# Substitutions in a nanobody against a protocadherin-15 cadherin domain

A lone arginine, set in a loop among mostly uncharged residues, was the most distinctive feature of this site on a cadherin domain of human protocadherin-15. The protein forms part of the tip links of inner-ear hair cells.

Target sequence: QEEYRPPPVSELATKGTMVGVISAAAINQSIVYSIVSGNEEDTFGINNITGVIYVNGPLDYETRTSYVLRVQADSLEVVLANLRVPSKSNTAKVYIEIQDENNHPPVF

Starting nanobody: QVQLQESGGGLEQPGGSLRLSCATSGVTLDDSITGWYRQAPGKQRELVATFWSDGRTNYADFVEGRFTISRDNAKNTVYLQMNGLRPEDTAVYYCHAIDVREDSSDFDVYWGQGTQVTVSS

In silico complex, binder last:
Amino acid sequence: QEEYRPPPVSELATKGTMVGVISAAAINQSIVYSIVSGNEEDTFGINNITGVIYVNGPLDYETRTSYVLRVQADSLEVVLANLRVPSKSNTAKVYIEIQDENNHPPVF
Amino acid sequence: QVQLQESGGGLEQPGGSLRLSCATSGVTLDDSITGWYRQAPGKQRELVATFWSDGRTNYADFVEGRFTISRDNAKNTVYLQMNGLRPEDTAVYYCHAIDVREDSSDFDVYWGQGTQVTVSS
């Protein structure tokens, strides 16, 4: 699967809130996941074993409404041999939308 | 600073046993993927056993149930119990660690210096 579009994430979400799950299939699955782009402020994290993406920093709809992360999946053997190379076949895009939580009542 | 130091290698007879140790510092084993590689003279390095941070273990096919990887978090040490040793198990055994931090989008890989295992024929 080359693209992931999880449900929108509330701007009020706290650190550790699950955003989505990435899954790469391979024969004899020994896969390690990493975020390779789109995450310059470490706003999100990934569990390198399970592929779970989670909130890791503050979210603010007025500052930024969306993110496009590129996630890479590598076999353990490739990682240990220091042969990781990003390619279309081992990366995926994750489109994250931030949900506006503006609850201000109208002013008369 | 991360350091990995192997010990427990030596000379053994076929069918014998050895227990390798990998003392670690600078990593948290609960947050690391650890394991063992081996390299015989003139051969490529090959993965022997892996201990995943969540406690899962994997072994190369050639292990055939003879080796057991384990981890002692209190001692920051990873072990490889080697039973039923064969001459083809002769190699330098290296431990490794992949530091899989929950608050990071990437990871680091570390290697030890190796310990020699020799199984006479």
């Amino acid at each position: 699967q080359e693209e992931y579009r999880p449900p929108p994430v509330s701007e009020l979400a706290t650190k550790g809130t699950m955003v989505g799950v990435i899954s790469a299939a391979a024969i004899n699955q020994s896969i390690v996941y990493s975020i390779v782009s789109g995450n310059e402020e470490d706003t999100f994290g990934i569990n390198n074993i399970t592929g779970v993406i989670y909130v890791n920093g503050p979210l603010d709809y007025e500052t930024r409404t969306s993110y496009v992360l590129r996630v890479q999946a590598d076999s353990l053997e490739v990682v240990l041999a220091n042969l990781r190379v990003p390619s279309k076949s081992n990366t995926a895009k994750v489109y994250i939308e931030i949900q506006d939580e503006n609850n201000h009542p109208p002013v008369f | 600073q991360v350091q990995l130091q192997e010990s427990g290698g030596g000379l053994e007879q076929p069918g014998g046993s050895l227990r390798l140790s990998c003392a670690t510092s600078g990593v948290t084993l609960d947050d690391s993927i650890t394991g063992w590689y081996r390299q015989a003279p003139g051969k490529q390095r090959e993965l022997v056993a892996t201990f995943w941070s969540d406690g899962r273990t994997n072994y190369a096919d050639f292990v055939e149930g003879r080796f057991t990887i384990s981890r002692d978090n209190a001692k920051n040490t990873v072990y490889l119990q080697m039973n039923g040793l064969r001459p083809e198990d002769t190699a330098v055994y290296y431990c490794h660690a992949i530091d899989v931090r929950e608050d990071s989008s990437d990871f680091d890989v570390y290697w030890g210096q190796g310990t020699q295992v020799t199984v006479s024929s």

None of these nanobodies was made or assayed, so all structures and binding effects are computed predictions. Numbering runs sequentially along each chain and follows no antibody scheme. A script chose the substitutions, and each mutant was compared with the parent sequence, meaning the best design at that point.

## W52M

The first mutant replaced the nanobody's CDR2 Trp52 with methionine. The starting design could not be placed reliably on the target, so the tryptophan had no known partners. The substitution was predicted to be deleterious and was dropped. The mutant's placement was also uncertain, leaving no contacts to explain why.

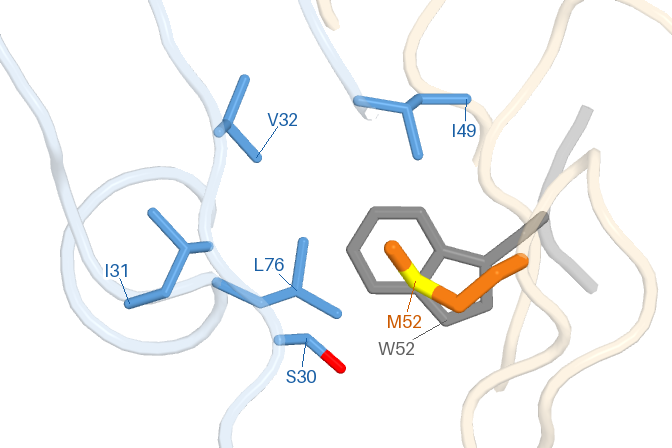
W52M, with the old side chain in gray, the new one in orange, and target residues including Val32, Ile49 and Leu76 in blue. Here and below, any dashes link polar atoms that lie close in one sampled model; the text goes by what most predictions agree on, which may be fewer bonds.

## V100Q and S104I

In CDR3, Val100 became a polar glutamine and Ser104 a hydrophobic isoleucine, again with no known contacts to lose. The pair was predicted to be neutral, and the parent sequence stayed. No defined binding mode emerged, and opposing effects could have cancelled.

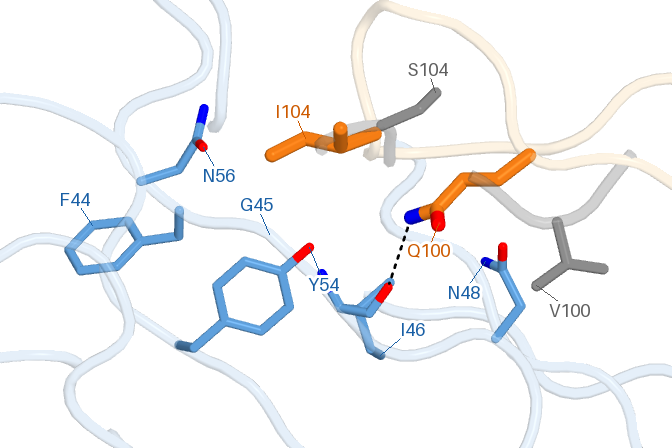
V100Q and S104I, shown with target Ile46, Asn48, Tyr54 and Asn56.

## W52V, R101E and F107Y

This mutant shrank the nanobody's Trp52, reversed the charge of Arg101 and added a hydroxyl to Phe107. The combination was predicted to impair binding. Without a dependable complex, the loss could not be traced to any one substitution.

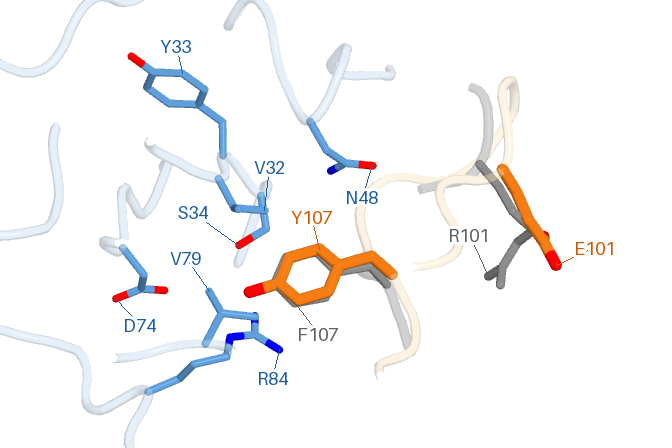
F107Y and R101E, shown with target Val32, Ser34, Val79 and Arg84.

## R101Y, S104G and S105Y

Tyrosines replaced Arg101 and Ser105 in CDR3, while Ser104 lost its side chain. These changes were predicted to be deleterious together and were discarded. The nanobody's orientation remained unresolved, as did the cause.

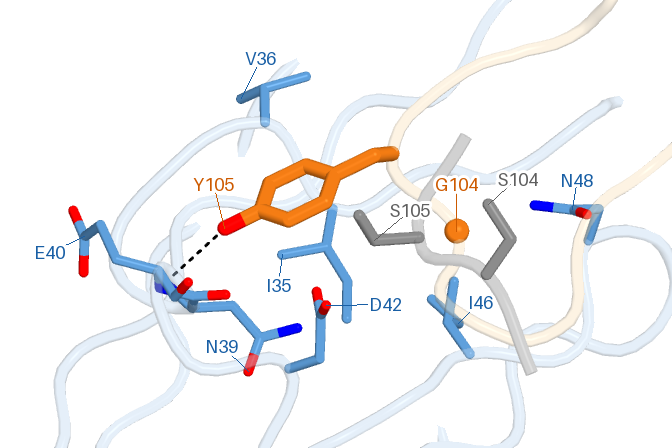
S104G and S105Y, shown with target Ile35, Asn39, Asp42 and Ile46.

## W52M and T57R

Methionine again replaced Trp52, this time with a positively charged arginine in place of CDR2 Thr57. The pair was predicted to impair binding. The arginine evidently did not rescue W52M, and there was still no trustworthy interface to inspect.

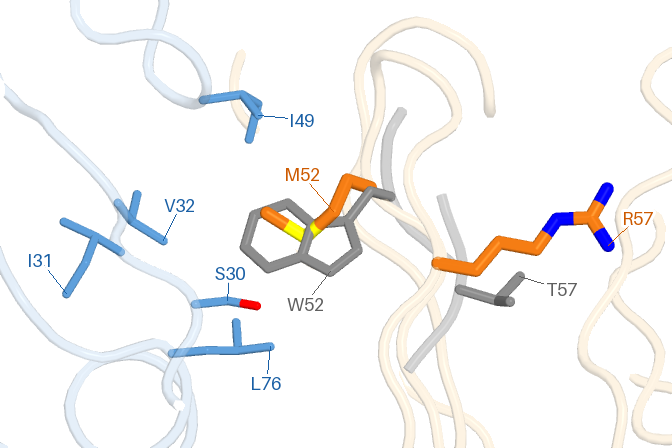
W52M and T57R, shown with target Ser30, Val32, Ile49 and Leu76.

## S53D and D106G

Here CDR2 gained a negative charge at Ser53, and CDR3 lost one at Asp106. The exchange was predicted to be deleterious, so the starting design remained the parent sequence. The model offered no structural explanation.

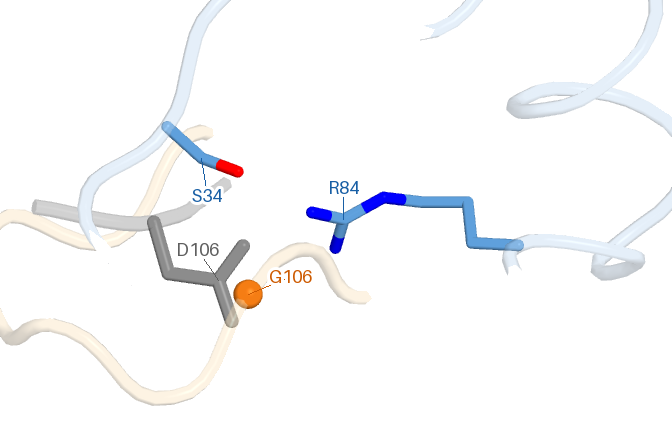
D106G, shown with target Ser34 and Arg84.

## D103S and S104G

CDR3 Asp103 became serine and its neighbour Ser104 became glycine. Neither had assignable contacts beforehand. The pair was predicted to improve binding and was carried forward.

The nanobody now had a defined position, with main-chain hydrogen bonds joining its Ser103 to target Ile46 and its Gly104 to target Ile35. Both isoleucines lay in strands. Glycine may have let the loop bend against their backbones, while removing the aspartate may have eased repulsion near target Asp42. Neither effect was isolated, and S104G had already appeared in an unfavorable combination.

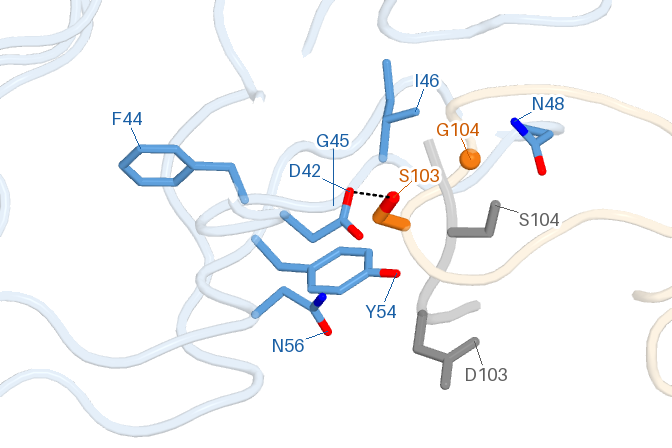
D103S and S104G, shown with target Asp42, Ile46, Tyr54 and Asn56.

## W52F, H96Y and E102I

In the parent sequence, CDR2 Trp52 rested against target Ser30, Val32 and Ile49. In CDR3, His96 touched target Leu80, and Glu102 formed a salt bridge with target Lys15. Changing them to phenylalanine, tyrosine and isoleucine, respectively, was predicted to stabilize the complex, and all were kept.

Phe52 retained the Ser30 and Ile49 contacts, Tyr96 stayed on Leu80, and Ile102 traded the salt bridge for a hydrogen bond from its backbone to target Tyr54. The loop also slipped by a residue, so that Gly104 paired with target Ile46 and Ser105 with target Ile35. The new register or better aromatic packing might have outweighed the lost charge pair.

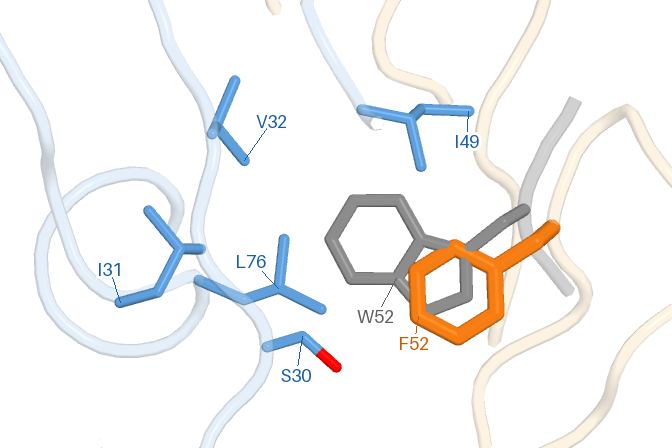
W52F, shown with target Ser30, Val32 and Ile49.

## F107Q

CDR3 Phe107, nestled among target Val32, Ser34, Val79 and Arg84, was changed to glutamine. This single substitution was predicted to destabilize the complex severely and was rejected.

The nanobody could no longer be placed with confidence. The ring had probably served as an anchor, covering the valines and lying against the arginine in a way that a flexible, polar amide could not.

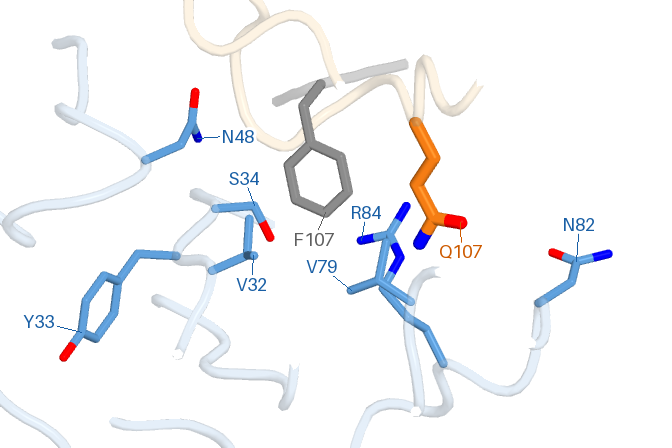
F107Q laid onto the parent sequence's pose, with target Val32, Ser34, Val79 and Arg84.

## V100Q

CDR3 Val100, which leaned on target Asn48, became glutamine, now without a partner substitution. This was predicted to be beneficial, and the mutant became the parent sequence.

Gln100 kept the Asn48 contact and added hydrogen bonds to target Tyr54 and the backbone of target Ile46. The nanobody's Ile98 also regained a contact with target Leu80. The longer amide likely reached polar groups that valine could not bond with. Its earlier neutral showing may have reflected the accompanying S104I or a loop that had yet to settle.

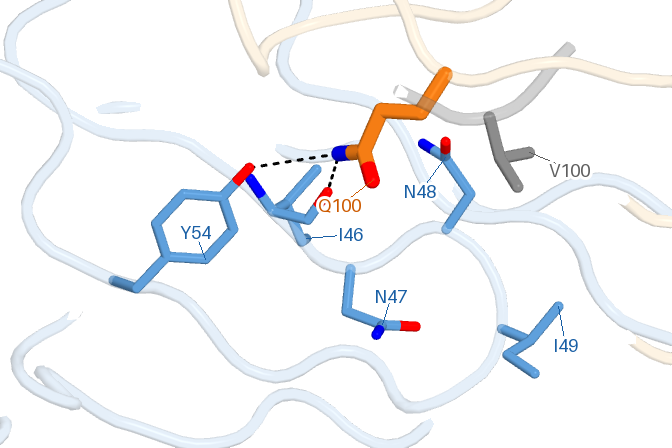
V100Q, shown with target Ile46, Asn48 and Tyr54.

## S103T and G104T

Threonines replaced CDR3 Ser103 and Gly104, whose backbones bonded to target Asn56 and Ile46, respectively. The mutant was predicted to impair binding and was set aside.

Thr104 preserved the Ile46 bond and picked up Asn56, but Thr103 had no lasting contact, and Ile98 came away from target Leu80. Adjacent β-branched residues may have constrained the turn enough to outweigh the new interactions.

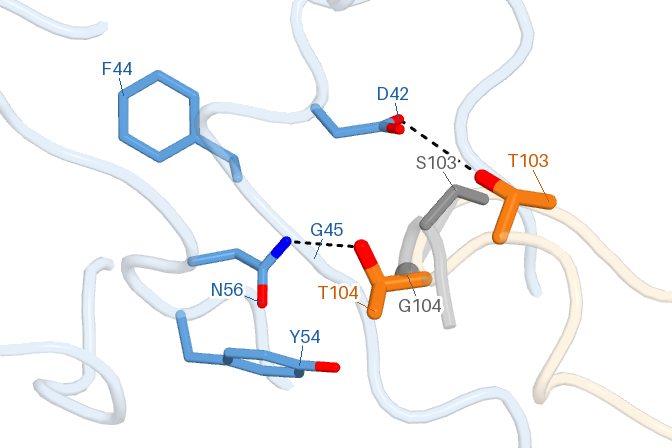
S103T and G104T, shown with target Asp42, Tyr54 and Asn56.

## I102Y and G104S

CDR3 Ile102, which only grazed target Asn56, became tyrosine, and Gly104, paired with target Ile46, reverted to serine. This was predicted to be strongly deleterious, and neither was kept.

The nanobody shifted, leaving Tyr102 without a consistent partner and Ser104 just brushing target Asp42. Hydrogen bonds from Gln100 to target Ile46, Ser103 to target Asn56 and framework Arg45 to target Leu80 disappeared. Along with the threonine result, this suggested that the turn preferred glycine, although the bulky tyrosine could also have been responsible.

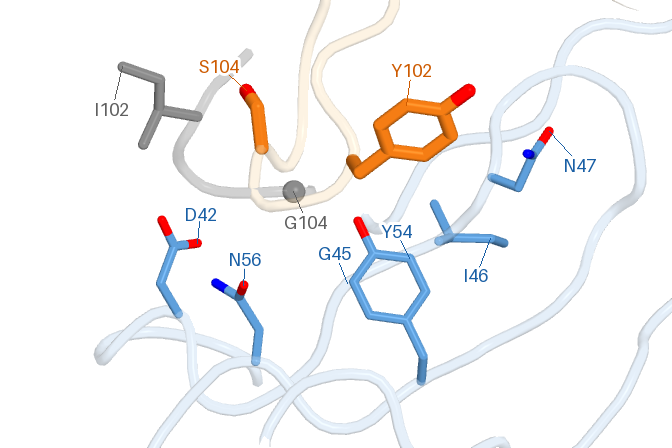
I102Y and G104S, shown with target Asp42, Ile46 and Asn56.

## S103D and F107M

Aspartate returned in place of CDR3 Ser103, whose backbone bonded to target Asn56. Methionine replaced Phe107, then touching target Val32, Ser34, Asn48, Val79 and Arg84. The pair was predicted to destabilize the complex greatly and was discarded.

Asp103 sat near the like charge of target Asp42, and Met107 failed to reach Val79 and Arg84. The nanobody moved, bringing framework Leu47 onto target Leu80 but breaking the main-chain pairing of Gly104 and Ser105. Repulsion and a poorer anchor were both plausible causes.

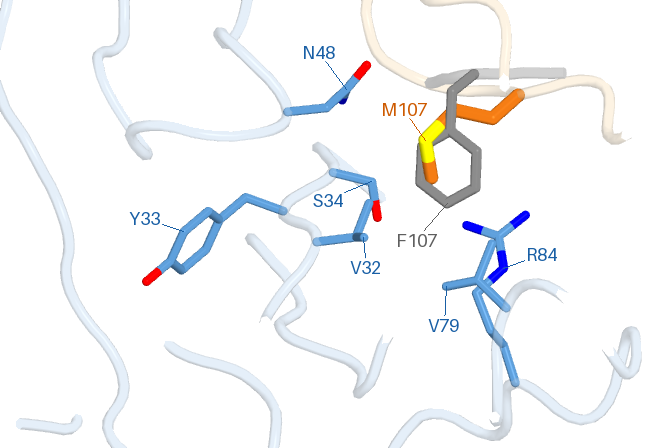
F107M, shown with target Val32, Ser34, Asn48, Val79 and Arg84.

## I33V and D54I

CDR1 Ile33, lying against target Ile49, was shortened to valine. CDR2 Asp54, which scarcely reached the same residue, became isoleucine. Together they were predicted to improve binding and were adopted.

Val33 still met Ile49, whereas Ile54 had no persistent target contact. Removing a charge beside a hydrophobic patch may have helped, but the contacts did not explain the gain.

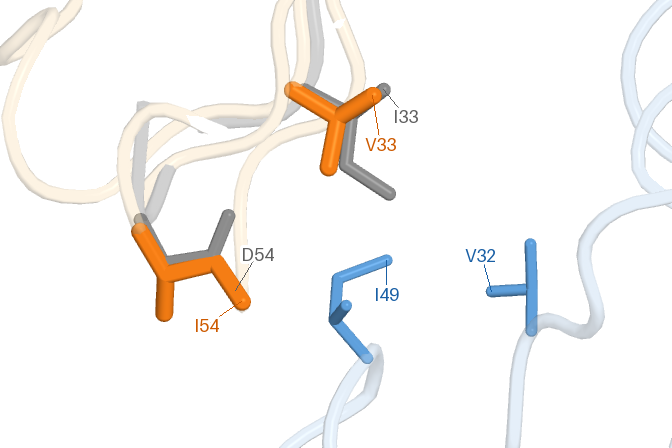
I33V and D54I, shown with target Val32 and Ile49.

## V33I and D99E

CDR1 Val33, on target Ile49, went back to isoleucine, while CDR3 Asp99, with no regular target partner, was lengthened to glutamate. The pair was predicted to be beneficial and entered the parent sequence.

Ile33 touched Ile49 as before, Glu99 found no lasting partner, and Phe107 lost its contact with target Asn48. The reason for the gain was unclear. Since both directions at position 33 accompanied improvements, neither side chain was shown to be superior.

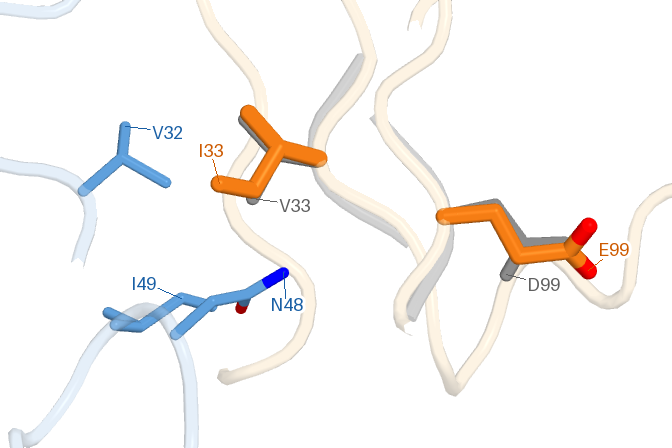
V33I and D99E, shown with target Val32, Asn48 and Ile49.

## T50N and S105P

CDR2 Thr50, against target Leu76, became asparagine. Proline replaced CDR3 Ser105, which paired with the backbone of target Ile35 and hydrogen-bonded to target Asn39. The mutant was predicted to impair binding severely and was rejected.

Asn50 stayed on Leu76, while Pro105 touched target Val36 and bonded through its backbone to target Arg84. Gly104 switched from target Ile46 to Ile35, Ser103 released target Asn56, and Asp106 lost its salt bridge with Arg84. Proline lacks an amide hydrogen and restricts the backbone, making it the likelier culprit, though it was not tried alone.

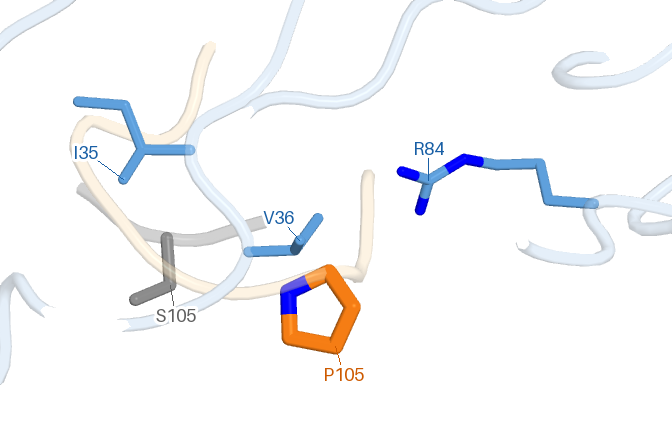
S105P, with the parent nanobody laid onto the new pose, beside target Ile35, Val36 and Arg84.

## What the target wanted from a binder

The best design was the V33I and D99E mutant: QVQLQESGGGLEQPGGSLRLSCATSGVTLDDSITGWYRQAPGKQRELVATFFSIGRTNYADFVEGRFTISRDNAKNTVYLQMNGLRPEDTAVYYCYAIEQRISGSDFDVYWGQGTQVTVSS

It differed from the start by W52F, D54I, H96Y, D99E, V100Q, E102I, D103S and S104G, and was predicted to bind far better, with a confidently modelled interface.

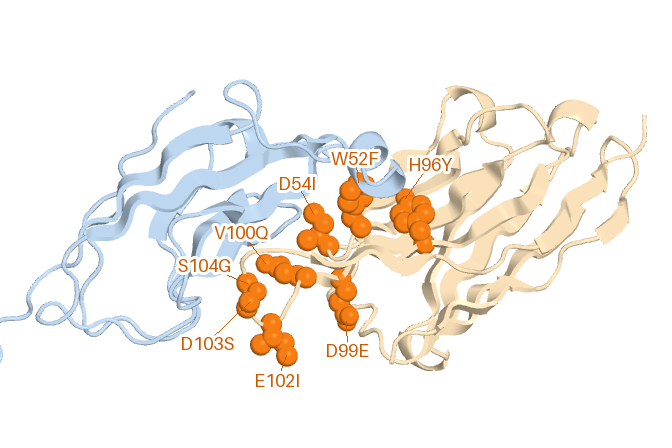
The final complex, with the target in pale blue, the nanobody in pale orange and side chains that differ from the start as orange spheres.

The predictions favored a CDR3 that paired its backbone with the target's strands, through Gly104 on Ile46 and Ser105 on Ile35. Beside that turn, they favored an aromatic anchor, Phe107, against target Val32, Ser34, Val79 and Arg84, and a long polar side chain, Gln100, reaching target Ile46 and Tyr54. Single substitutions supported both of these choices. Acidic Asp106 complemented target Arg84.

Mostly hydrophobic side chains completed the modelled interface. The nanobody's Ile33 and Phe52 covered target Ile49, its Leu47 and Thr50 met helical target Leu76, and its Leu47, Tyr96, Ile98 and Trp111 surrounded target Leu80.

The predictions argued against giving up the ring at nanobody position 107. With less certainty, because these substitutions came in combinations, they also disfavored a negative charge at 103 near target Asp42, larger residues in place of glycine at 104, and proline at 105.